How do you grip a protein surface where greasy side chains sit right beside polar groups? Covering the former is favorable, but burying the latter without a partner costs energy. That is the problem posed by this phosphopantetheine-binding protein from Flavobacterium and an 83-residue minibinder. All structures and effects on binding here come from computation, not experiment.

Target: LPLTSNGKVDRKALPDPDSSDLSTKEYVAPRTETEHQLVQIWENLLGVEKVGVHDNFFELGGHSLLATRLVSMIRKGLSIEISIREVFEYTTIEQQASLVDFFELDFDEDEEEYNESIKL

Starting binder: PNLSLERIEEIADEVDSLIKAGASPERVVEVAKQLDIDNFFVMESIVLERNGGSVSDYMFFMRVFIELLDYWEREGLLKGYFQ

A model of the two together, with the target as the first chain:
């Protein structure tokens, strides 16, 4: 009997063998405050509208200069330091929002007003 | 920083050829070490514009850029750039 793709009980309980097709490649709107903030940053930076949280930065035209600017905008707008390497590794808003939220829980790092470096 | 646009275009031609031949990012890094960070962005733009900017090209250049950032940092060539 089919269960959801992660073994959870399928509460929609109809005999539908394609219920695992829950991941769509369509637009998915931001769902958290961090995702909303990142959408605004990406749309401004990339000059596009209606950025979904599963969209790939590089598929939207992101490249090295824009990745450098993205890191700076996140630092200035969200007070979070992410690295250019992390932009390469975490290519979607969903992934970057999770990273940003993780860093916001780290009370051991204190961003000084004077600190303008970008993590390399 | 005194590289002419013509010289930057020559480096872009060489980098483009290396990429099309399947060269590793390390090979491209060695050619691109003659650039400062601003000239790297110019060179990258030239190659991407000529090739229509595929996702694989973008990600390849990001791998090259990350290694160049490490190099420029070690050589003291980024002092003040990210202020």
């Amino acid at each position: 009997l089919p269960l959801t793709s992660n073994g959870k009980v399928d509460r929609k309980a109809l005999p539908d063998p394609d219920s695992s097709d829950l991941s769509t490649k369509e637009y998915v709107a931001p769902r958290t405050e961090t995702e909303h903030q990142l959408v605004q940053i990406w749309e401004n930076l990339l000059g596009v509208e209606k950025v979904g949280v599963h969209d790939n930065f590089f598929e939207l035209g992101g490249h090295s200069l824009l990745a450098t600017r993205l890191v700076s905008m996140i630092r200035k707008g969200l007070s979070i330091e992410i690295s250019i390497r992390e932009v390469f590794e975490y290519t979607t808003i969903e992934q970057q929002a999770s990273l940003v939220d993780f860093f916001e829980l780290d009370f051991d790092e204190d961003e000084e007003e004077y600190n303008e470096s970008i993590k390399l | 920083p005194n590289l002419s646009l013509e010289r930057i275009e020559e480096i872009a031609d060489e980098v483009d050829s290396l990429i099309k031949a399947g060269a590793s990012p390390e090979r491209v890094v060695e050619v691109a070490k003659q650039l400062d960070i601003d000239n790297f962005f110019v060179m990258e733009s030239i190659v991407l514009e000529r090739n229509g900017g595929s996702v694989s090209d973008y990600m390849f250049f990001m791998r090259v850029f990350i290694e160049l950032l490490d190099y420029w940092e070690r050589e003291g060539l980024l002092k003040g750039y990210f202020q």

The binder uses mainly its third and fourth helices to cover the target's Phe58, Ser64, Leu65, Ile84 and Phe88. Each mutant is compared with the parent sequence, meaning the best design so far. All mutations are in the binder.

Glu44Leu is predicted to diminish binding sharply. The binder's Glu44, in helix 3, hydrogen bonds to both the side chain and the backbone of the target's Ser64. Leucine can do neither, which may be why the mutant has no reliable placement on the target.

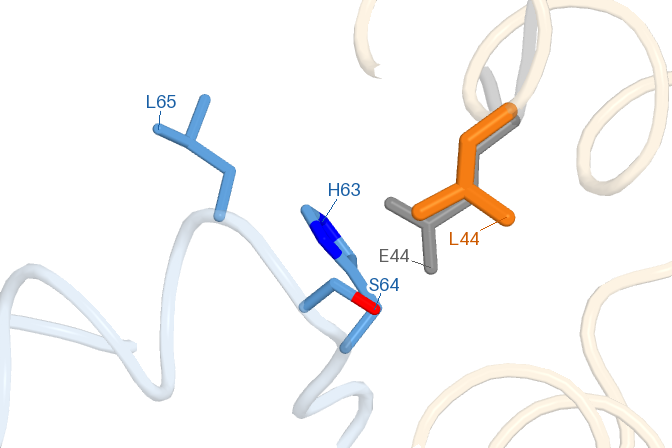
Glu44Leu overlaid on the parent pose, with the old side chain gray, the new one orange, and target His63, Ser64 and Leu65 blue. Throughout, dashed lines are the polar contacts of just the one model drawn; a bond that most other predictions lack is treated as absent in the text.

Glu44Lys also ranks far worse, and its pose is uncertain. Lysine is polar, but it donates hydrogen bonds where glutamate accepts them. Together with the leucine result, this suggests that the target's Ser64 needs an acceptor.

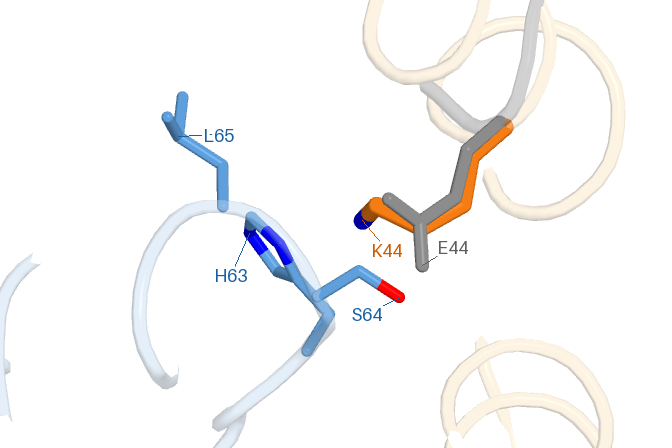
Glu44Lys overlaid on the parent pose, near target His63, Ser64 and Leu65.

Ile66Gln brings a large predicted loss. In helix 4, the binder's Ile66 rests against the target's Arg85 and Phe88. No dependable complex emerges with glutamine, whose amide is probably a poor cover for an aromatic ring.

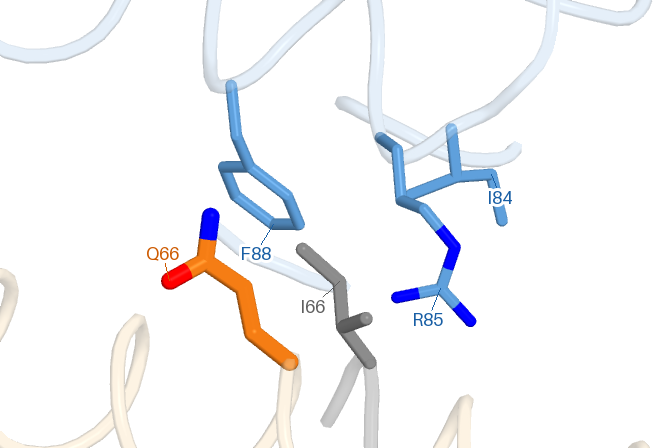
Ile66Gln beside target Ile84, Arg85 and Phe88.

Together, Arg63Ile, Phe65His and Gln83Trp are expected to hurt badly. The binder's Arg63 lies against target Phe88, its Phe65 covers target Ser64 and Ile84, and its terminal Gln83 has no stable contact. A smaller, more polar ring at 65 is a plausible problem, but the pose is unresolved and the effects cannot be separated.

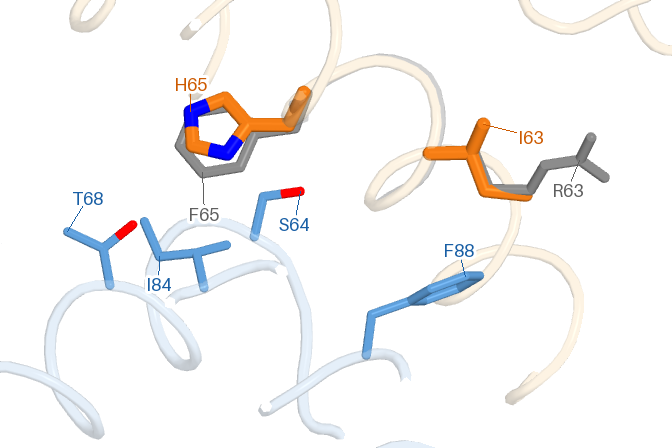
Phe65His and Arg63Ile overlaid on the parent pose, with target Ser64, Thr68, Ile84 and Phe88.

The mutant with Asp38Arg, Phe40Tyr and Glu67Asp ranks worse. Binder position 40 only grazes target Ser64 with either ring, while 38 and 67 make no lasting contact before or after. The contacts do not explain this loss.

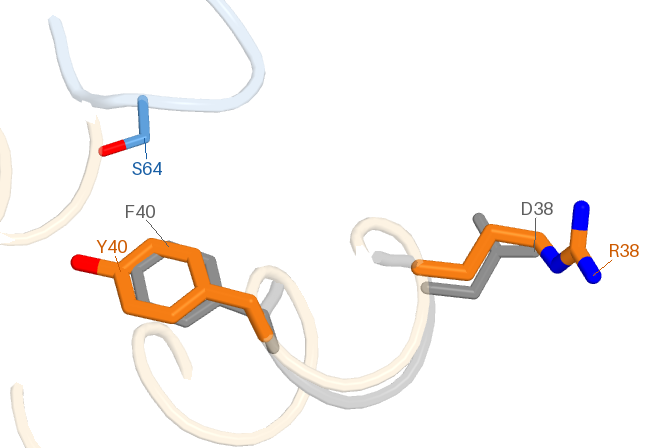
Phe40Tyr and Asp38Arg, with target Ser64.

Combining Phe41Gln, Glu44Val and Met59Leu is predicted to be very damaging, and leaves the binding mode undefined. In the parent, Phe41 covers target Ser64 and Leu65, and Met59 touches target Phe58 and Phe88. Valine cannot make the hydrogen bonds of Glu44, which fits the earlier losses there, though any of the three mutations could contribute.

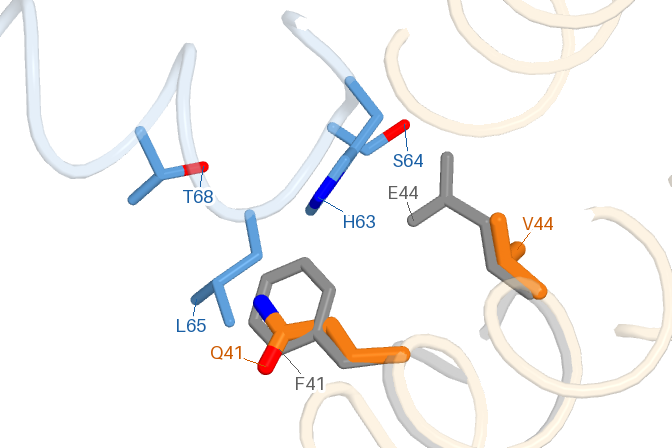
Phe41Gln and Glu44Val overlaid on the parent pose, by target His63, Ser64, Leu65 and Thr68.

Phe65Ile alone ranks far worse, with no trustworthy pose. Isoleucine is still hydrophobic, but it is shorter and branched. Covering the target's Ser64 and Ile84 seems to take the reach and flat face of phenylalanine.

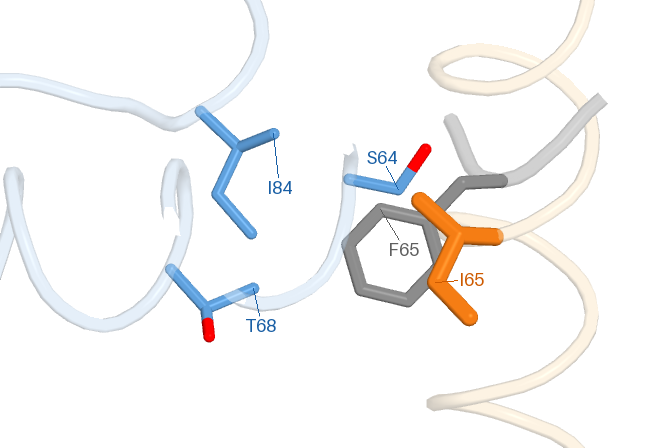
Phe65Ile near target Ser64, Thr68 and Ile84.

For Glu44Tyr with Met62Phe and Arg63Leu, the predicted loss is large. The binder's Met62 fits among target Phe58, Ser64, Ala67 and Phe88, where a rigid ring might be awkward. The mutant also gives up the carboxylate at 44 and the arginine beside target Phe88. Its placement is too uncertain to show which matters most.

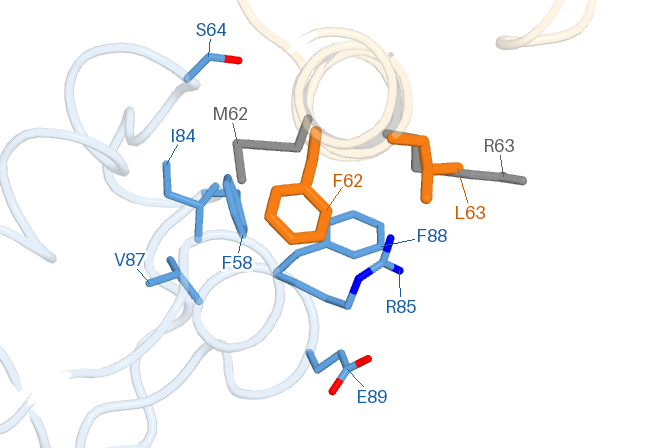
Met62Phe and Arg63Leu overlaid on the parent pose, with target residues including Phe58, Ser64 and Phe88.

Ser56Glu is predicted to boost binding, and it joins the parent sequence. Neither residue keeps a contact with the target. Glutamate might stabilize the start of helix 4, where negative charge is often favorable, but the contacts offer no explanation.

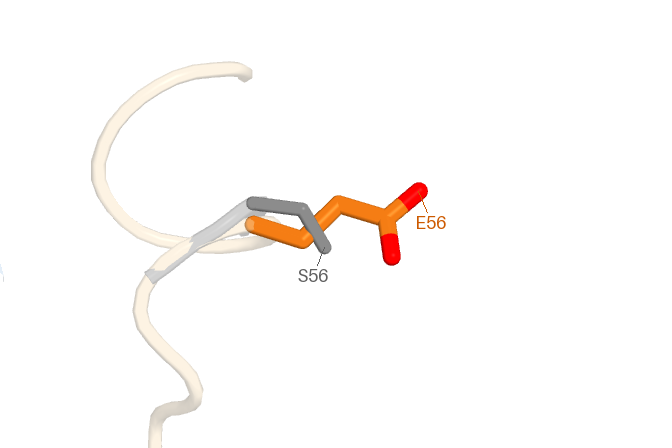
Ser56Glu, with no target residue close enough to draw.

On its own, Phe41Gln is expected to hurt severely. Glutamine still reaches the target's Leu65 but loses the ring's contact with target Ser64. A polar amide probably also suits the leucine less well than phenylalanine does.

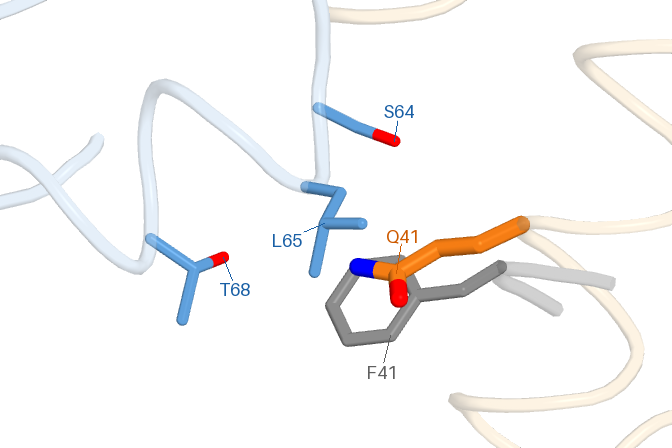
Phe41Gln beside target Ser64, Leu65 and Thr68.

Val29Ala ranks worse. This helix 2 position has no persistent target contact with either side chain. Altered packing within the binder is possible, but the interface does not account for the result.

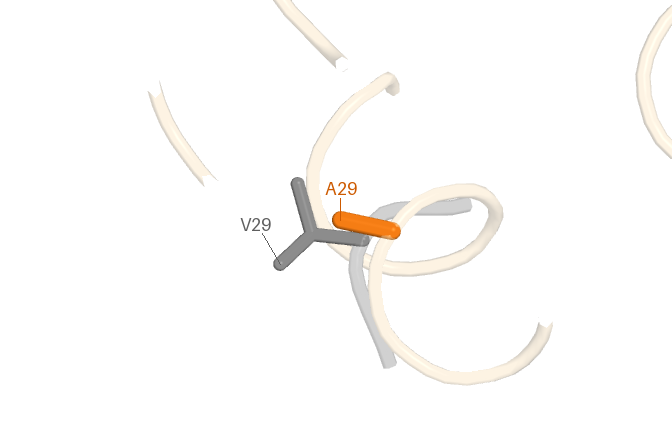
Val29Ala, with no target residue within drawing range.

Phe40Thr, Phe41Ile and Val55Asp together are predicted to diminish binding greatly. Helix 3 loses its rings near target Ser64, and a charge replaces the valine that lies against target Phe58 and Glu59. Repulsion from that glutamate is conceivable, but with no credible pose it remains a guess.

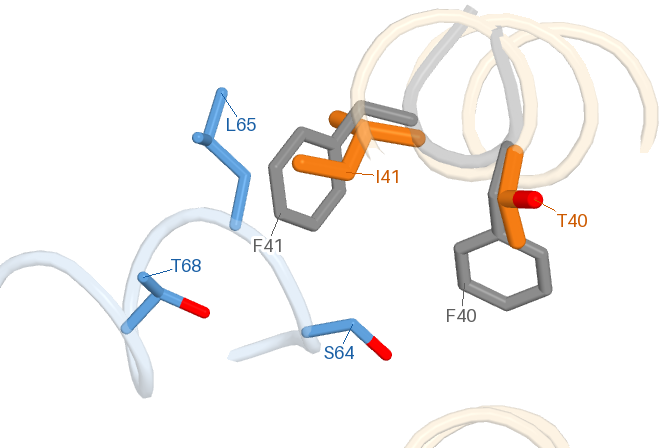
Phe41Ile and Phe40Thr overlaid on the parent pose, near target Ser64, Leu65 and Thr68.

A large predicted loss follows Leu48Arg, Phe65Met and Ile66Met. A charge replaces the leucine next to target His63, and flexible chains replace the firmer shapes against target Ile84 and Phe88. The mutant cannot be placed reliably, and no single mutation can be blamed.

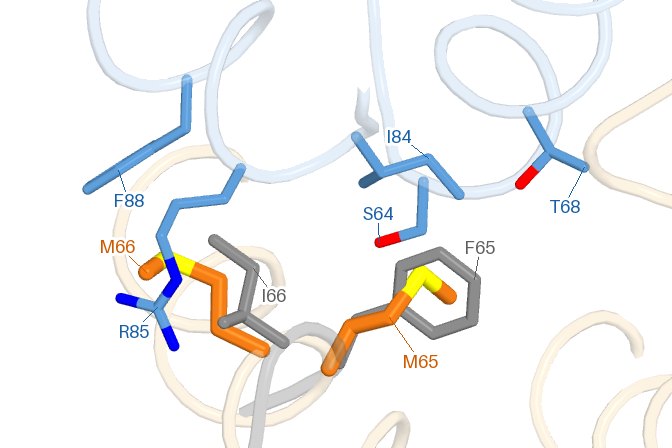
Phe65Met and Ile66Met overlaid on the parent pose, with target Ser64, Thr68, Ile84, Arg85 and Phe88.

By itself, Phe41Ile ranks far worse. Like glutamine, isoleucine keeps target Leu65 and loses target Ser64, and a new contact between binder Phe65 and target Thr68 does not compensate. Since both a polar and a nonpolar replacement fare badly, the ring's size and shape probably matter.

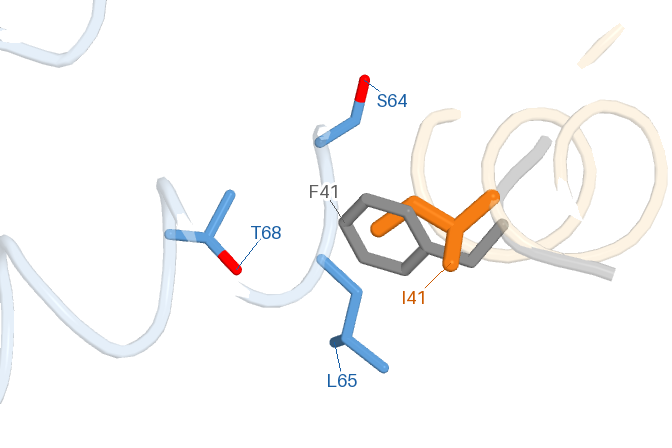
Phe41Ile beside target Ser64, Leu65 and Thr68.

Met62Tyr, Ile66Tyr and Phe82Glu are predicted to be highly damaging as a set. The tyrosines may crowd the target's Phe88, while glutamate removes a loop ring that lies on target Thr68 and Ile84 in the parent. The pose is doubtful, so both explanations are tentative.

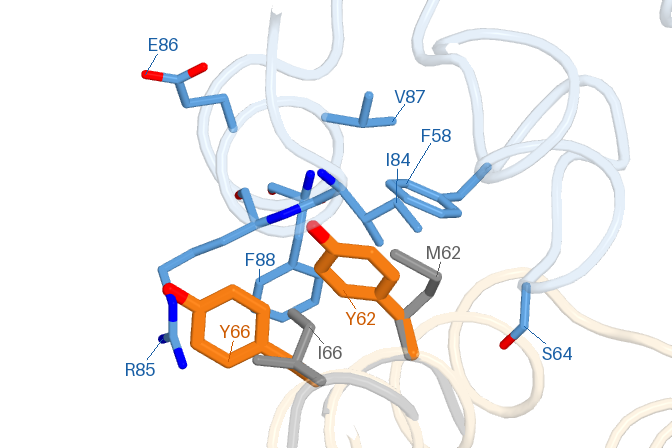
Met62Tyr and Ile66Tyr overlaid on the parent pose, with target residues including Phe58, Ile84, Arg85 and Phe88.

Met43Ala with Met62Ala and Ile66Leu is expected to hurt a great deal. Binder position 43 stays off the interface, and Leu66 keeps target Arg85 and Phe88. Ala62, however, retains only target Phe88, losing Phe58, Ser64 and Ala67. Target Phe88 also trades contact with binder Met59 for binder Phe65. A gap left by Met62 is a likely cause, though that mutation is not tested alone.

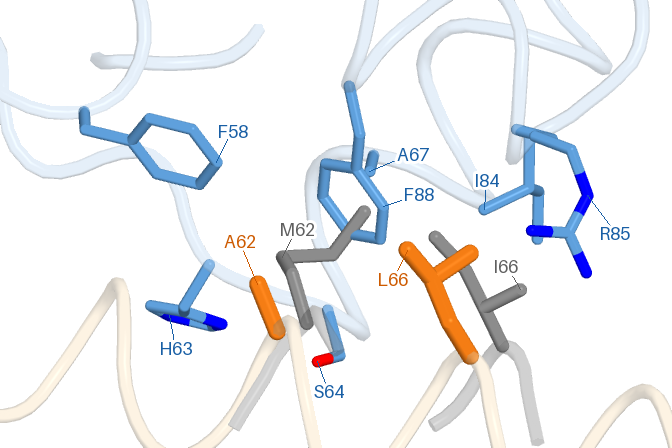
Met62Ala and Ile66Leu, with target residues including Phe58, Ser64, Ala67, Arg85 and Phe88.

Asp38Arg, Tyr58Lys and Glu67Asp give a large predicted gain, and all three enter the parent sequence. The binder's Tyr58 lies against target Phe58, Gly61 and His63. Lysine keeps only the Phe58 contact but adds a hydrogen bond to that residue's backbone, where a carbonyl is a natural partner for its amino group. Arg38 and Asp67 make no stable target contact and also appear in an earlier mutant that ranks worse. That points toward Lys58 without isolating its effect.

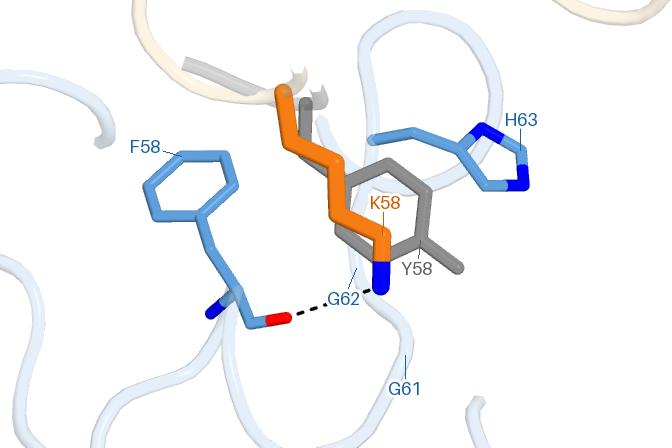
Tyr58Lys beside target Phe58, Gly61, Gly62 and His63.

Ser24Thr, Val29Ala and Asp57Ala are predicted to be tolerated, ranking about level with the parent, which is retained. None of these positions holds a target contact before or after, consistent with a neutral result.

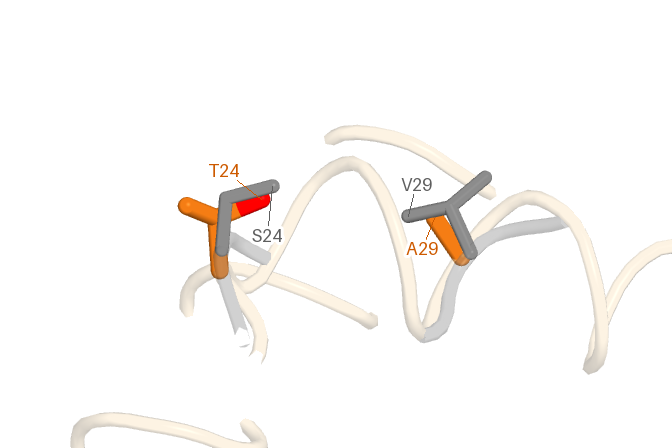
Ser24Thr and Val29Ala, with no target residue near enough to show.

Val29Ala alone, on this newer parent, leaves predicted binding essentially unchanged and is not kept. Position 29 remains off the interface, although binder Phe82 loses its contact with target Ile118. The same mutation ranks worse on the earlier parent, so its effect appears to depend on the surrounding sequence.

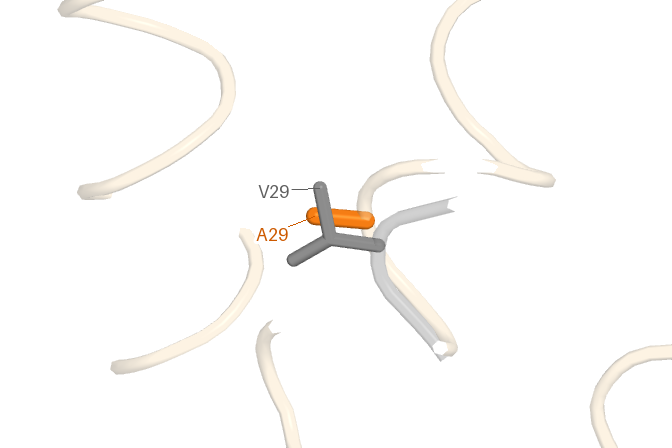
Val29Ala on the newer parent, with no target residue close enough to draw.

The best design overall carries Asp38Arg, Ser56Glu, Tyr58Lys and Glu67Asp. It ranks far better than the start, and its interface is modelled with confidence.

Final binder: PNLSLERIEEIADEVDSLIKAGASPERVVEVAKQLDIRNFFVMESIVLERNGGSVEDKMFFMRVFIDLLDYWEREGLLKGYFQ

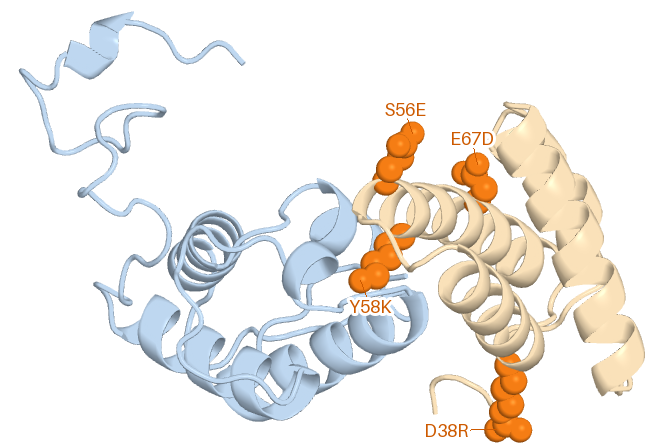
The final complex, with the target pale blue, the binder pale orange and the mutated side chains as orange spheres.

So what does this target want? The predictions favor a hydrogen bond acceptor, glutamate at binder position 44, facing target Ser64. They favor phenylalanines around it, at 41 over target Ser64 and Leu65 and at 65 over target Ser64 and Ile84, and a nonpolar isoleucine at 66 against target Arg85 and Phe88. Single mutations support each of those choices. Less direct evidence favors a long, flexible methionine at 62 between target Phe58 and Phe88, and a lysine at 58 donating to the target's Phe58 backbone. Binder Val55 and Met59 add nonpolar cover nearby, though neither is tested alone.

The predictions argue against removing the carboxylate at 44, swapping the rings at 41 or 65 for branched side chains, or putting a polar amide at 41 or 66. Shrinking or enlarging Met62 also looks risky, although that is only seen in combination with other mutations.